# Side-chain swaps in an antibody Fv against an ABM domain-containing protein

The binder covers a largely helical surface of an ABM domain-containing protein, where hydrophobic side chains lie among polar ones and short stretches of loop. All structures and effects on binding here come from a prediction model, and none is measured.

Target sequence: MSTTTPVAVVVRVEIEQARIPTFLEVGLSVALELASQVMKIDVEGSRAEPGCLRFDLLRDSQTPNAFVFYEVYKDADAVAFHKEQPHYKSWADFKAQGGVLSQTAYKMDAIDFAV

Starting Fv: VH: QVQLQQSGPGLVKPSGTLSLTCAVSGAPILPLFLYSWVRQSPGRGLEWIGGILVGYPPYYSPSLKSRVTMSVDQPKNQFSLHLTSVTAADTAVYYCARWLSGFDYWGQGTLVTVSS VL: DIQLTQSPSSLSVSVGDRVTITCRASQAIGDELAWYQQKPGKAPKLLLYAASNLRSGVPSRFSGSGSGTDFTLTISSLQPEDFATYYCQHDKSGIFFGGGTKVEIK

Computed backbone of the complex, before any changes:
Amino acid sequence: MSTTTPVAVVVRVEIEQARIPTFLEVGLSVALELASQVMKIDVEGSRAEPGCLRFDLLRDSQTPNAFVFYEVYKDADAVAFHKEQPHYKSWADFKAQGGVLSQTAYKMDAIDFAV
Amino acid sequence: QVQLQQSGPGLVKPSGTLSLTCAVSGAPILPLFLYSWVRQSPGRGLEWIGGILVGYPPYYSPSLKSRVTMSVDQPKNQFSLHLTSVTAADTAVYYCARWLSGFDYWGQGTLVTVSS
Amino acid sequence: DIQLTQSPSSLSVSVGDRVTITCRASQAIGDELAWYQQKPGKAPKLLLYAASNLRSGVPSRFSGSGSGTDFTLTISSLQPEDFATYYCQHDKSGIFFGGGTKVEIK
């Protein structure tokens, strides 16, 4: 048996601003920076996982409230391990409470990439 | 799961300082949430005291602003309330709470009595 | 600033009844209203946010409607665990709560 094939996941999210109390008058630019700090917690924790090969946070240059996670794991067991971590659960809580307008996840097979 | 656990004395002398701490478990203190204190008394019902967005100065209710101080200790994952120059009118159950689209998690409540 | 007036102040009802609680704002607040349930000795529990959005884990018998100044919380068929006090709250000009509506067993 050759080596296991890495699992790649691309997740696109659009962030909701309107959940901050209106009287605080936090603008879209500030809300997006705060949201990116929440996402960075998941990024930093994920990069420390033994089965995580790559975990990038990207921002759509033309859609300011849209972000992409580019995630690569050594196998499916590493993906399952990731979903049990506190940093994943913190991000999941943010989503469950309406912090995300929309999310699309694409599971990918690794054809050719350097890790 | 996220839990908010309060600590601090339940009895404060008149003209003293009320001090409470809220410890957050199950998640780190996060920048988009407004970490707040709310109190409840028979005379005034539920009253928001103030809150903190991490990275910004605290926001205080105008009626209490001159007597209130709040802070966050991110390494300890805690946030705190100090209310100075207390009177009997400050006797209430004090709650810490986290805001995202409403107050979604609350502490257990601490009855603080202002009495000699 | 913007006052919230809840009505009625209390209700005596039976299990299975449809319960309607109203909250009126002294000025328009759009949809910036939340509803909470509180049982004696416990912290409030968030039921709805943004006037009509049901919090995850809250039973579907709870619903909210309204915008502007007039808002309604409805319990379609009251259950034994629904006897509690209900509060509305807005975040338009600050964070302010209504006076509460106590729902009691008949």
């Amino acid at each position: 048996m050759s080596t296991t094939t890495p699992v790649a996941v691309v997740v696109r999210v659009e962030i909701e601003q309107a959940r901050i109390p209106t009287f605080l008058e936090v603008g879209l630019s500030v809300a997006l920076e705060l949201a990116s700090q929440v996402m960075k917690i998941d990024v930093e924790g994920s990069r420390a996982e033994p089965g995580c090969l790559r975990f990038d946070l990207l921002r759509d240059s033309q859609t300011p409230n849209a972000f992409v996670f580019y995630e690569v794991y050594k196998d499916a067991d590493a993906v399952a391990f990731h979903k049990e971590q506190p940093h994943y659960k913190s991000w999941a809580d943010f989503k469950a409470q309406g912090g995300v307008l929309s999310q699309t996840a694409y599971k990918m097979d690794a054809i050719d990439f350097a890790v | 799961q996220v839990q908010l656990q309060q600590s601090g004395p339940g009895l404060v002398k008149p003209s003293g300082t009320l001090s409470l701490t809220c410890a957050v478990s199950g998640a780190p203190i996060l920048p988009l949430f407004l970490y707040s204190w709310v109190r409840q008394s028979p005379g005034r019902g539920l009253e928001w005291i103030g809150g903190i967005l991490v990275g910004y100065p605290p926001y205080y209710s105008p009626s209490l602003k001159s007597r209130v101080t709040m802070s966050v200790d991110q390494p300890k994952n805690q946030f705190s309330l100090h209310l100075t120059s207390v009177t009997a009118a400050d006797t209430a159950v004090y709650y810490c709470a986290r805001w995202l689209s409403g107050f979604d998690y609350w502490g257990q409540g601490t009855l603080v009595t202002v009495s000699s | 600033d913007i006052q919230l007036t809840q009505s009625p102040s209390s209700l005596s009802v039976s299990v299975g009844d449809r319960v309607t609680i109203t909250c009126r704002a002294s000025q328009a607040i759009g949809d910036e209203l939340a509803w909470y349930q509180q049982k004696p000795g416990k912290a409030p529990k968030l039921l709805l946010y943004a006037a009509s959005n049901l919090r995850s884990g809250v039973p579907s018998r709870f619903s909210g409607s309204g915008s502007g100044t007039d808002f309604t919380l409805t319990i379609s068929s009251l259950q034994p665990e629904d006897f509690a006090t209900y509060y509305c709250q807005h975040d338009k000009s600050g964070i302010f709560f209504g006076g509460g509506t106590k729902v009691e067993i008949k």

Numbering runs sequentially along each chain. Binder residues are labelled heavy or light, and all others belong to the target. Each candidate is built on the current lead, initially the starting Fv, and its swaps carry forward only if it takes the lead. Swaps come in pairs, so neither can be judged alone.

## 1. Heavy L34M and heavy S101E

Heavy Leu34 in CDR-H1 rests against target Leu24, and heavy Ser101 in CDR-H3 against Arg19. Engineered into the current lead, L34M and S101E are predicted to loosen binding. No reliable pose emerges, so there is no evidence that the glutamate pairs with Arg19.

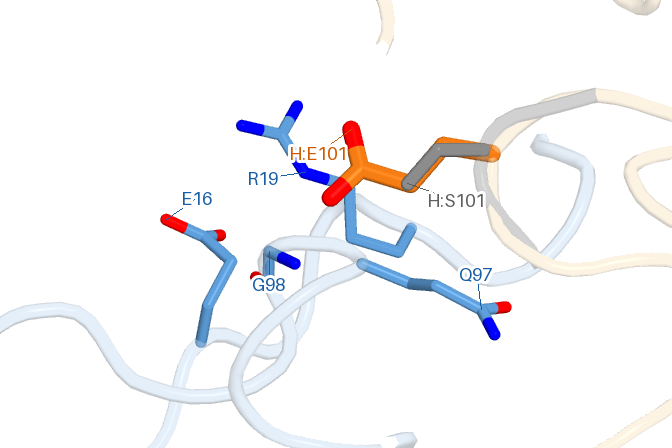
Heavy S101E overlaid on the earlier pose near Glu16, Arg19 and Gln97, with the old side chain gray, the new one orange and target residues blue. Dashes in these pictures mark polar contacts in a single prediction; the description keeps to bonds found in a majority of the models.

## 2. Light D91F and light K92P

In CDR-L3, light Asp91 contacts Pro21 and hydrogen-bonds to the Thr22 backbone, while light Lys92 grazes Thr22 and Phe23. The candidate's affinity is estimated to be lower than the current lead's. Its placement is uncertain, though a bulky ring beside a proline could plausibly distort this loop.

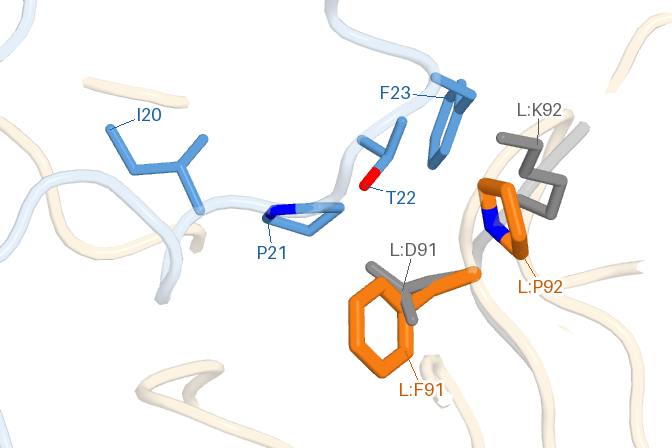
Light D91F and K92P overlaid on the earlier pose near Pro21, Thr22 and Phe23.

## 3. Heavy F33K and heavy D104F

Heavy Phe33 lies against Phe94, and heavy Asp104 hydrogen-bonds to Gln97. Given F33K and D104F, the candidate is expected to fall short of the current lead. The model cannot dock it convincingly, perhaps because a charge now faces an aromatic ring and a ring faces an amide.

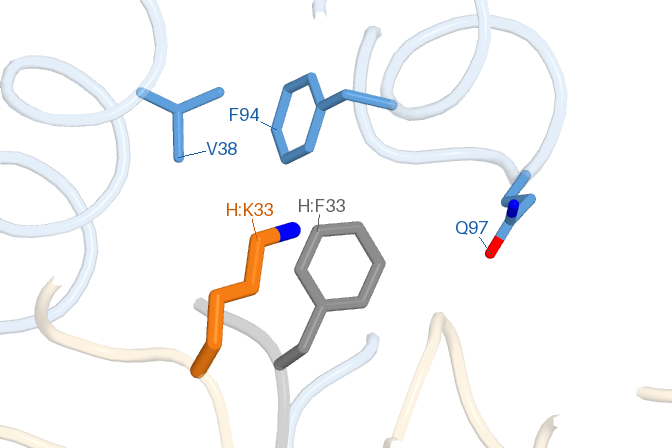
Heavy F33K overlaid on the earlier pose near Val38, Phe94 and Gln97.

## 4. Heavy P31S and heavy L32Q

Heavy Pro31 touches target Leu34 and Gln37, and heavy Leu32 sits among Ile20, Leu34, Ala35 and Phe94. The swaps are predicted to weaken binding. The pose is unresolved, but polar side chains probably suit this greasy patch poorly.

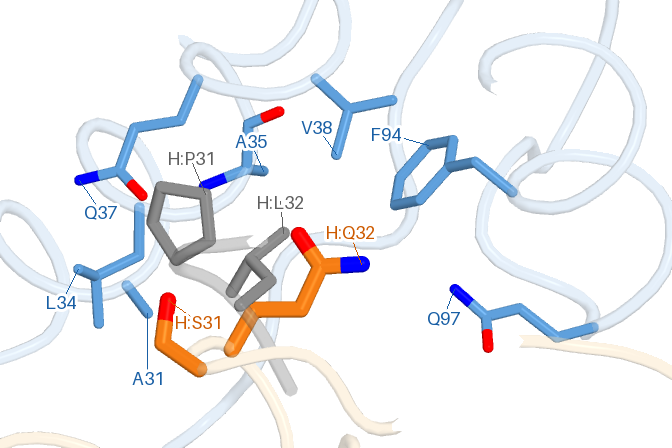
Heavy P31S and L32Q near target Leu34, Ala35, Gln37 and Phe94.

## 5. Heavy L100V and heavy D104W

Heavy Leu100 and heavy Asp104 both meet Gln97, the latter through a hydrogen bond. Estimated affinity is below the current lead's. No dependable complex is obtained, so a shorter reach at 100 or crowding at 104 can only be suspected.

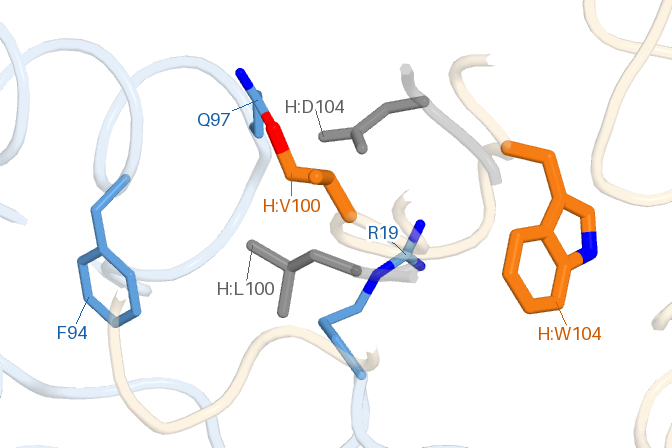
Heavy L100V and D104W near Arg19, Phe94 and Gln97.

## 6. Heavy S101W and light I95E

Heavy Ser101 adjoins Arg19, and light Ile95 leans on Phe23. With S101W and I95E, the candidate is expected to trail the current lead. Its binding mode is unclear, but tryptophan may be too large here, and glutamate would put a charge against a hydrophobic ring.

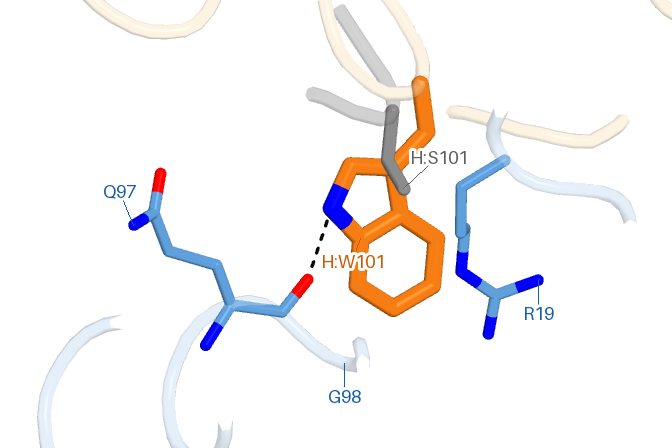
Heavy S101W near Arg19, Gln97 and Gly98.

## 7. Heavy L32Y and heavy Y59W

Heavy Leu32 occupies the patch formed by Ile20, Leu34, Ala35 and Phe94, and heavy Tyr59 in CDR-H2 covers Leu24. The swaps are predicted to tighten binding, and this candidate becomes the current lead.

Heavy Tyr32 keeps the leucine's partners, reaches Arg19 and hydrogen-bonds to the Glu16 backbone. Heavy Trp59 still covers Leu24, and heavy Leu100 gains Phe94. The tyrosine is the likelier contributor, since its ring can fill the hydrophobic space while its hydroxyl finds a polar partner.

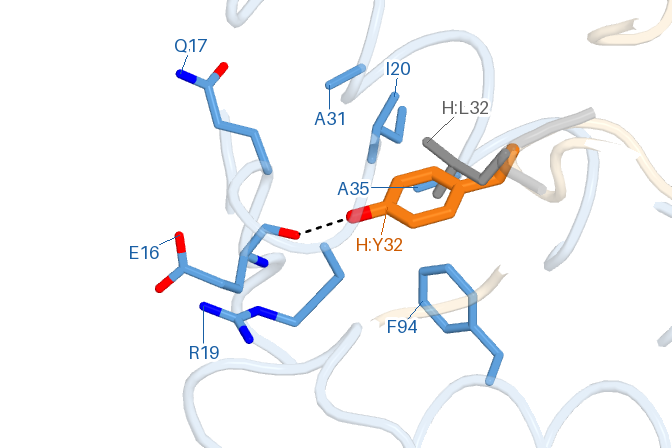
Heavy L32Y among Glu16, Arg19, Ile20, Ala35 and Phe94.

## 8. Heavy Y56F and light D91Q

Heavy Tyr56 touches Val30 and target Leu34. Light Asp91 contacts Pro21 and, in this lead, hydrogen-bonds to the backbone of Thr22 and Phe23. The candidate's estimated affinity is higher than the current lead's, so both swaps carry forward.

Heavy Phe56 retains only Leu34 and light Gln91 only Pro21, while heavy Ser101 loses a backbone hydrogen bond with Arg19. These contacts do not explain the gain. Shedding a hydroxyl and a charge may make the interface less costly to bury.

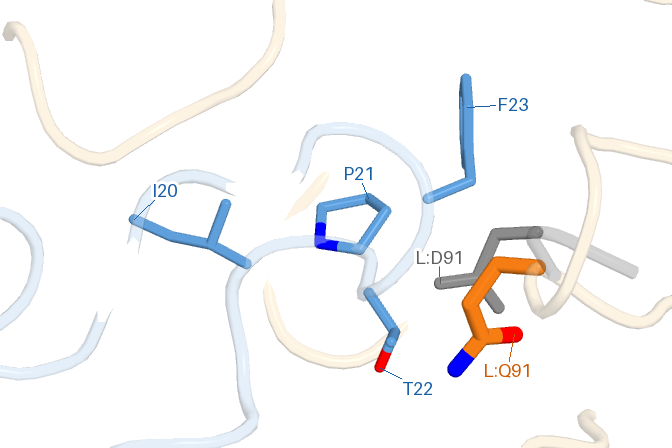
Light D91Q beside Pro21, Thr22 and Phe23.

## 9. Heavy W59Y and light E32D

Heavy Trp59 lies on Leu24, and light Glu32 in CDR-L1 hydrogen-bonds to Thr22. Given W59Y, which restores the original tyrosine, and E32D, the candidate is expected to surpass the current lead, and it takes over.

Both contacts persist, and backbone hydrogen bonds return between heavy Ser101 and Arg19 and between light Gln91 and Phe23. The smaller side chains may let the loops settle closer. Tryptophan at heavy 59 appears dispensable.

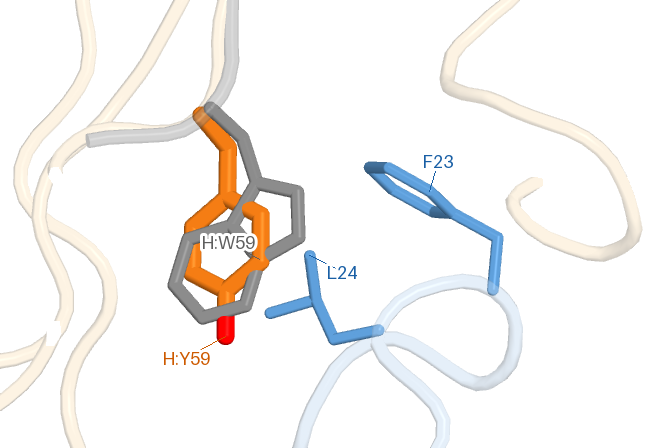
Heavy W59Y beside Phe23 and Leu24.

## 10. Heavy P31V and light K92L

Heavy Pro31 meets target Leu34 and Gln37, whereas light Lys92 only brushes Thr22 and Phe23. The swaps are predicted to loosen binding greatly. Light Leu92 settles against Thr22, but heavy Val31 loses Gln37, heavy Tyr32 loses Arg19 and heavy Leu53 loses Leu34. Proline's rigidity may be what positions CDR-H1.

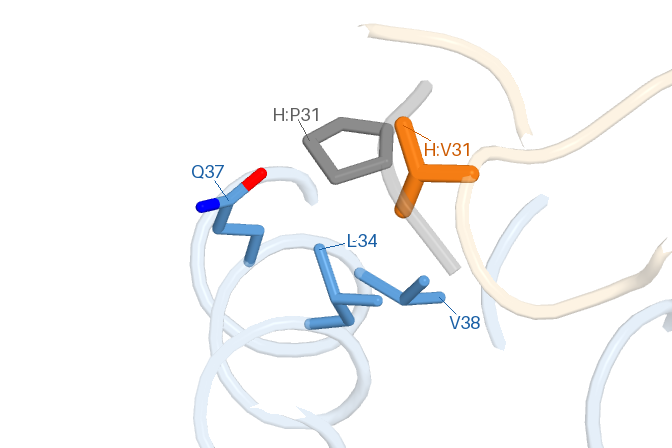
Heavy P31V near target Leu34, Gln37 and Val38.

## 11. Heavy P28I and light Y49F

Heavy Pro28 skims Ser90, and light Tyr49, a framework residue, lies against Arg19 and Gly98. Affinity is estimated to be lower than the current lead's. Heavy Ile28 skims Ile41 instead, light Phe49 keeps both partners, and heavy Leu53 loses target Leu34. These small shifts leave the cause unclear.

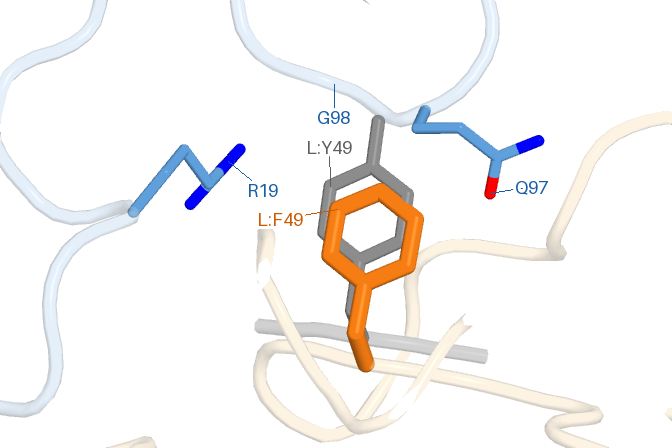
Light Y49F near Arg19, Gln97 and Gly98.

## 12. Heavy P31N and light S56L

Heavy Pro31 rests on target Leu34 and Gln37, and light Ser56 in CDR-L2 on Ala96. With P31N and S56L, the candidate is expected to fall far short of the current lead. No credible pose is found. The result fits a shaping role for the proline, although light Leu56 may also contribute.

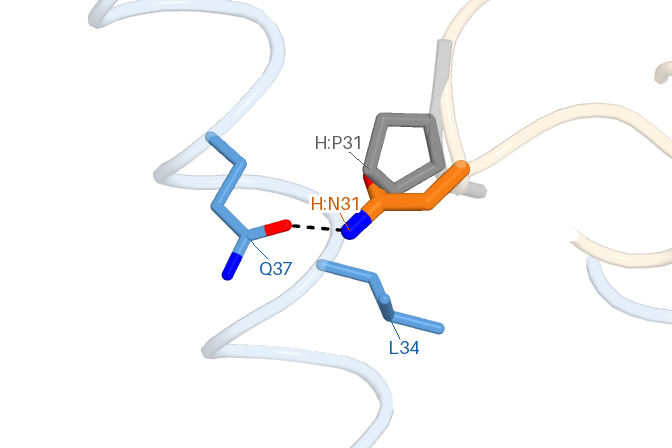
Heavy P31N beside target Leu34 and Gln37.

## 13. Heavy L34M and heavy D104L

Heavy Leu34 contacts Leu24, and heavy Asp104 lies against Gln97. The swaps are predicted to weaken binding sharply.

Heavy Met34 shifts to Pro21, and heavy Leu104 stays by Gln97. Heavy Leu100 gains Arg19, but heavy Tyr32 loses it, light Tyr49 loses Gly98, and light Arg55 no longer hydrogen-bonds to Gln97. Either swap may unsettle the arrangement around CDR-H3.

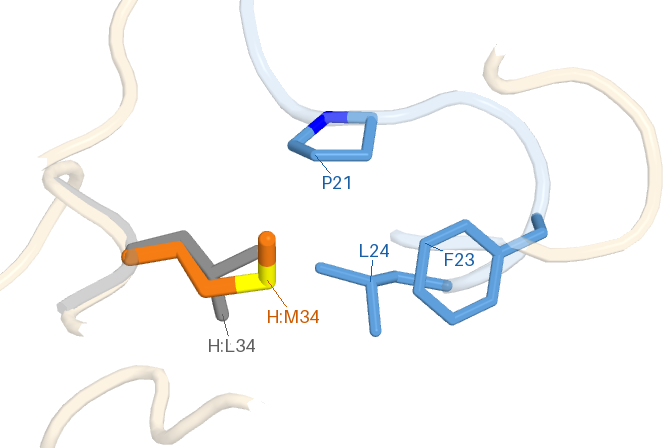
Heavy L34M near Pro21, Phe23 and Leu24.

## 14. Heavy Y32T and heavy D104E

Heavy Tyr32 spans Ile15, Arg19, Ile20, Ala31, Leu34, Ala35 and Phe94 and hydrogen-bonds to the Glu16 backbone. Heavy Asp104 adjoins Gln97. Estimated affinity is far below the current lead's.

Heavy Glu104 keeps Gln97, but heavy Thr32 reaches only Leu34 and Val38. Heavy Phe33 loses Phe94, and heavy Ser101 loses its backbone bond with Arg19. Threonine is probably too short to fill the tyrosine's pocket.

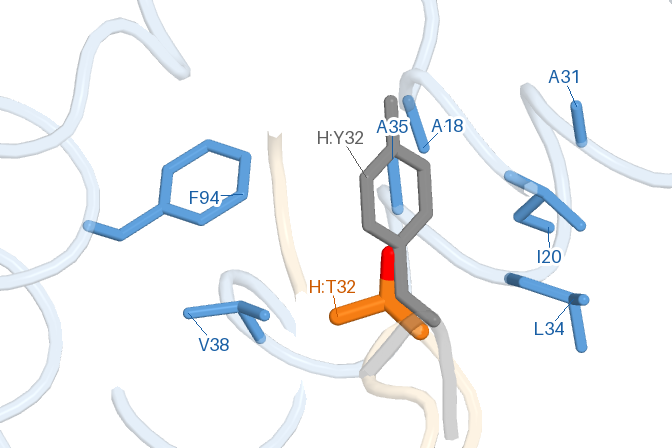
Heavy Y32T near target Ile20, Leu34, Val38 and Phe94.

## 15. Light Q91Y and light K92G

Light Gln91 touches Pro21 and shares a backbone hydrogen bond with Phe23, while light Lys92 grazes Thr22 and Phe23. Given both swaps, the candidate is expected to lag far behind the current lead.

Light Gly92 takes over the backbone bond, and light Tyr91 makes only glancing contact. Heavy Leu30 loses Ile41, heavy Phe56 loses Leu34, and heavy Ser101 loses its bond with Arg19. The ring or a more flexible loop may shift the whole Fv.

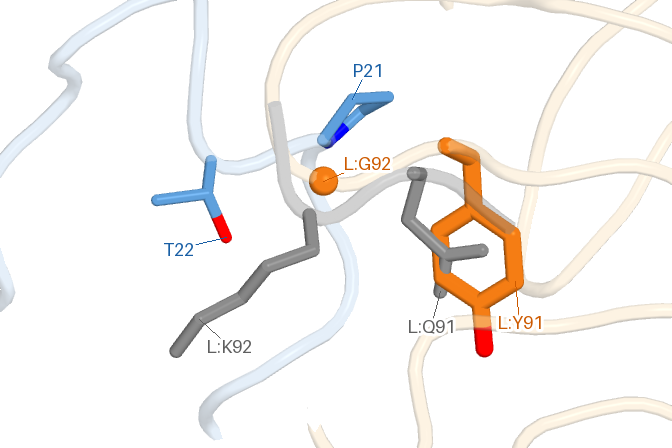
Light Q91Y and K92G beside Pro21 and Thr22.

## 16. Light Y49E and light S93R

Light Tyr49 lies against Arg19 and Gly98, and light Ser93 just brushes Phe23. The swaps are predicted to loosen binding substantially.

Light Glu49 forms a salt bridge with Arg19 but gives up Gly98, and light Arg93 remains marginal. Heavy Leu100 and Ser101 now rest on Arg19, and the serine loses its hydrogen bond to the Gln97 backbone. The charge pair may not repay the loss of tyrosine's packing.

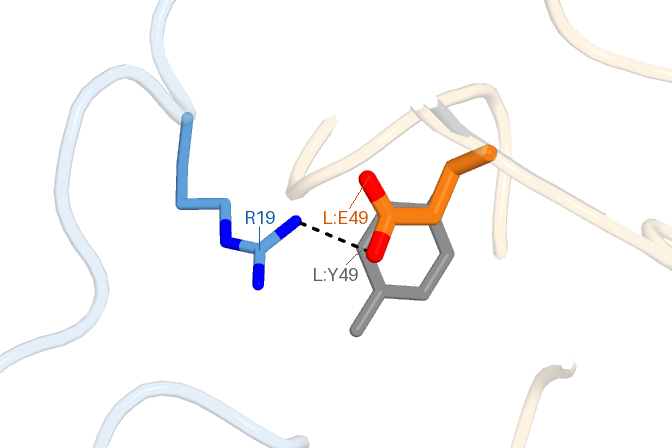
Light Y49E beside Arg19, with the old binder overlaid on the new pose.

## 17. Heavy Y32K and heavy F33V

Heavy Tyr32 fills the pocket between Ile20 and Ala35, and both it and heavy Phe33 touch Phe94. Affinity is estimated to be much lower than the current lead's. The model finds no trustworthy placement, plausibly because both rings are gone and a charge faces the hydrophobic pocket.

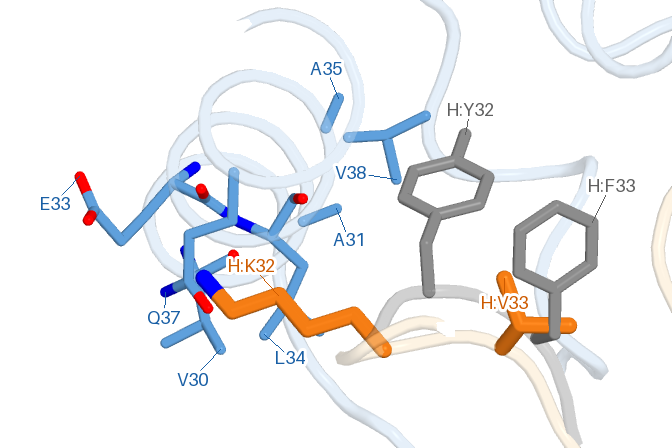
Heavy Y32K and F33V overlaid on the earlier pose near target Ala31, Leu34, Ala35 and Val38.

## 18. Heavy W99A and light Q91Y

Heavy Trp99 and light Gln91 both contact Pro21 and hydrogen-bond to the backbone, at Arg19 and Phe23 respectively. With W99A and Q91Y, the candidate is expected to fall well short of the current lead.

Heavy Ala99 makes no stable contact, and light Tyr91 keeps only Pro21. Heavy Leu100 loses Phe94, heavy Ser101 its bond to Gln97, and light Tyr49 loses Gly98. Removing the indole probably leaves a gap, though Q91Y may share the blame.

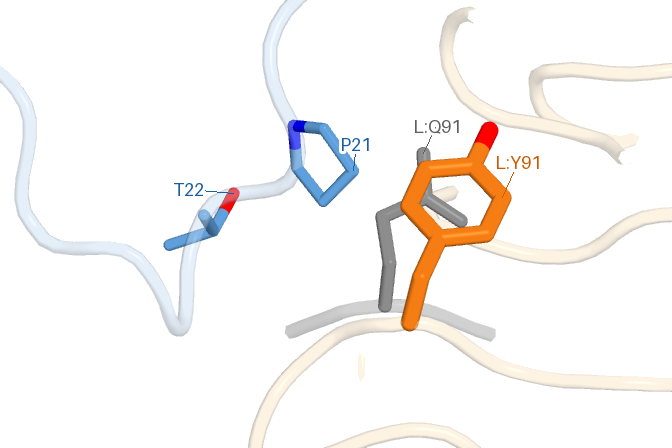
Light Q91Y beside Pro21 and Thr22.

## What the target wants from a binder

Candidate 9 is the best overall, carrying heavy L32Y and Y56F with light E32D and D91Q. It is predicted to bind far better than the starting Fv, with moderate confidence in the interface.

Final Fv: VH: QVQLQQSGPGLVKPSGTLSLTCAVSGAPILPYFLYSWVRQSPGRGLEWIGGILVGFPPYYSPSLKSRVTMSVDQPKNQFSLHLTSVTAADTAVYYCARWLSGFDYWGQGTLVTVSS VL: DIQLTQSPSSLSVSVGDRVTITCRASQAIGDDLAWYQQKPGKAPKLLLYAASNLRSGVPSRFSGSGSGTDFTLTISSLQPEDFATYYCQHQKSGIFFGGGTKVEIK

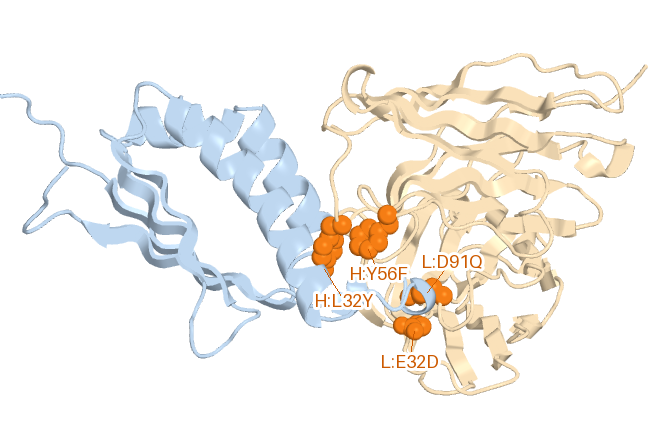
The final complex, with the target pale blue, the binder pale orange and side chains that differ from the start as orange spheres.

The predictions favor tyrosine at heavy 32, filling the pocket lined by Ile20, Leu34, Ala35 and Phe94 while bonding to the Glu16 backbone. Around it they favor a rigid heavy Pro31 and nonpolar heavy Phe33 and Phe56. Target Pro21, Phe23 and Leu24 suit hydrophobic or aromatic cover from heavy Trp99, light Ile95, and heavy Leu34 and Tyr59.

The polar margins appear to suit light Asp32 at Thr22, a neutral light Gln91 beside Pro21, a small heavy Ser101 along the backbone, heavy Asp104 at Gln97 and light Tyr49 against Arg19.

With the caveat that every swap has a partner, the predictions argue against short polar or charged residues at heavy 32, rings at light 91, larger residues at heavy 101 or 104, and replacing heavy Pro31 or Trp99. They also discourage trading established packing for a salt bridge.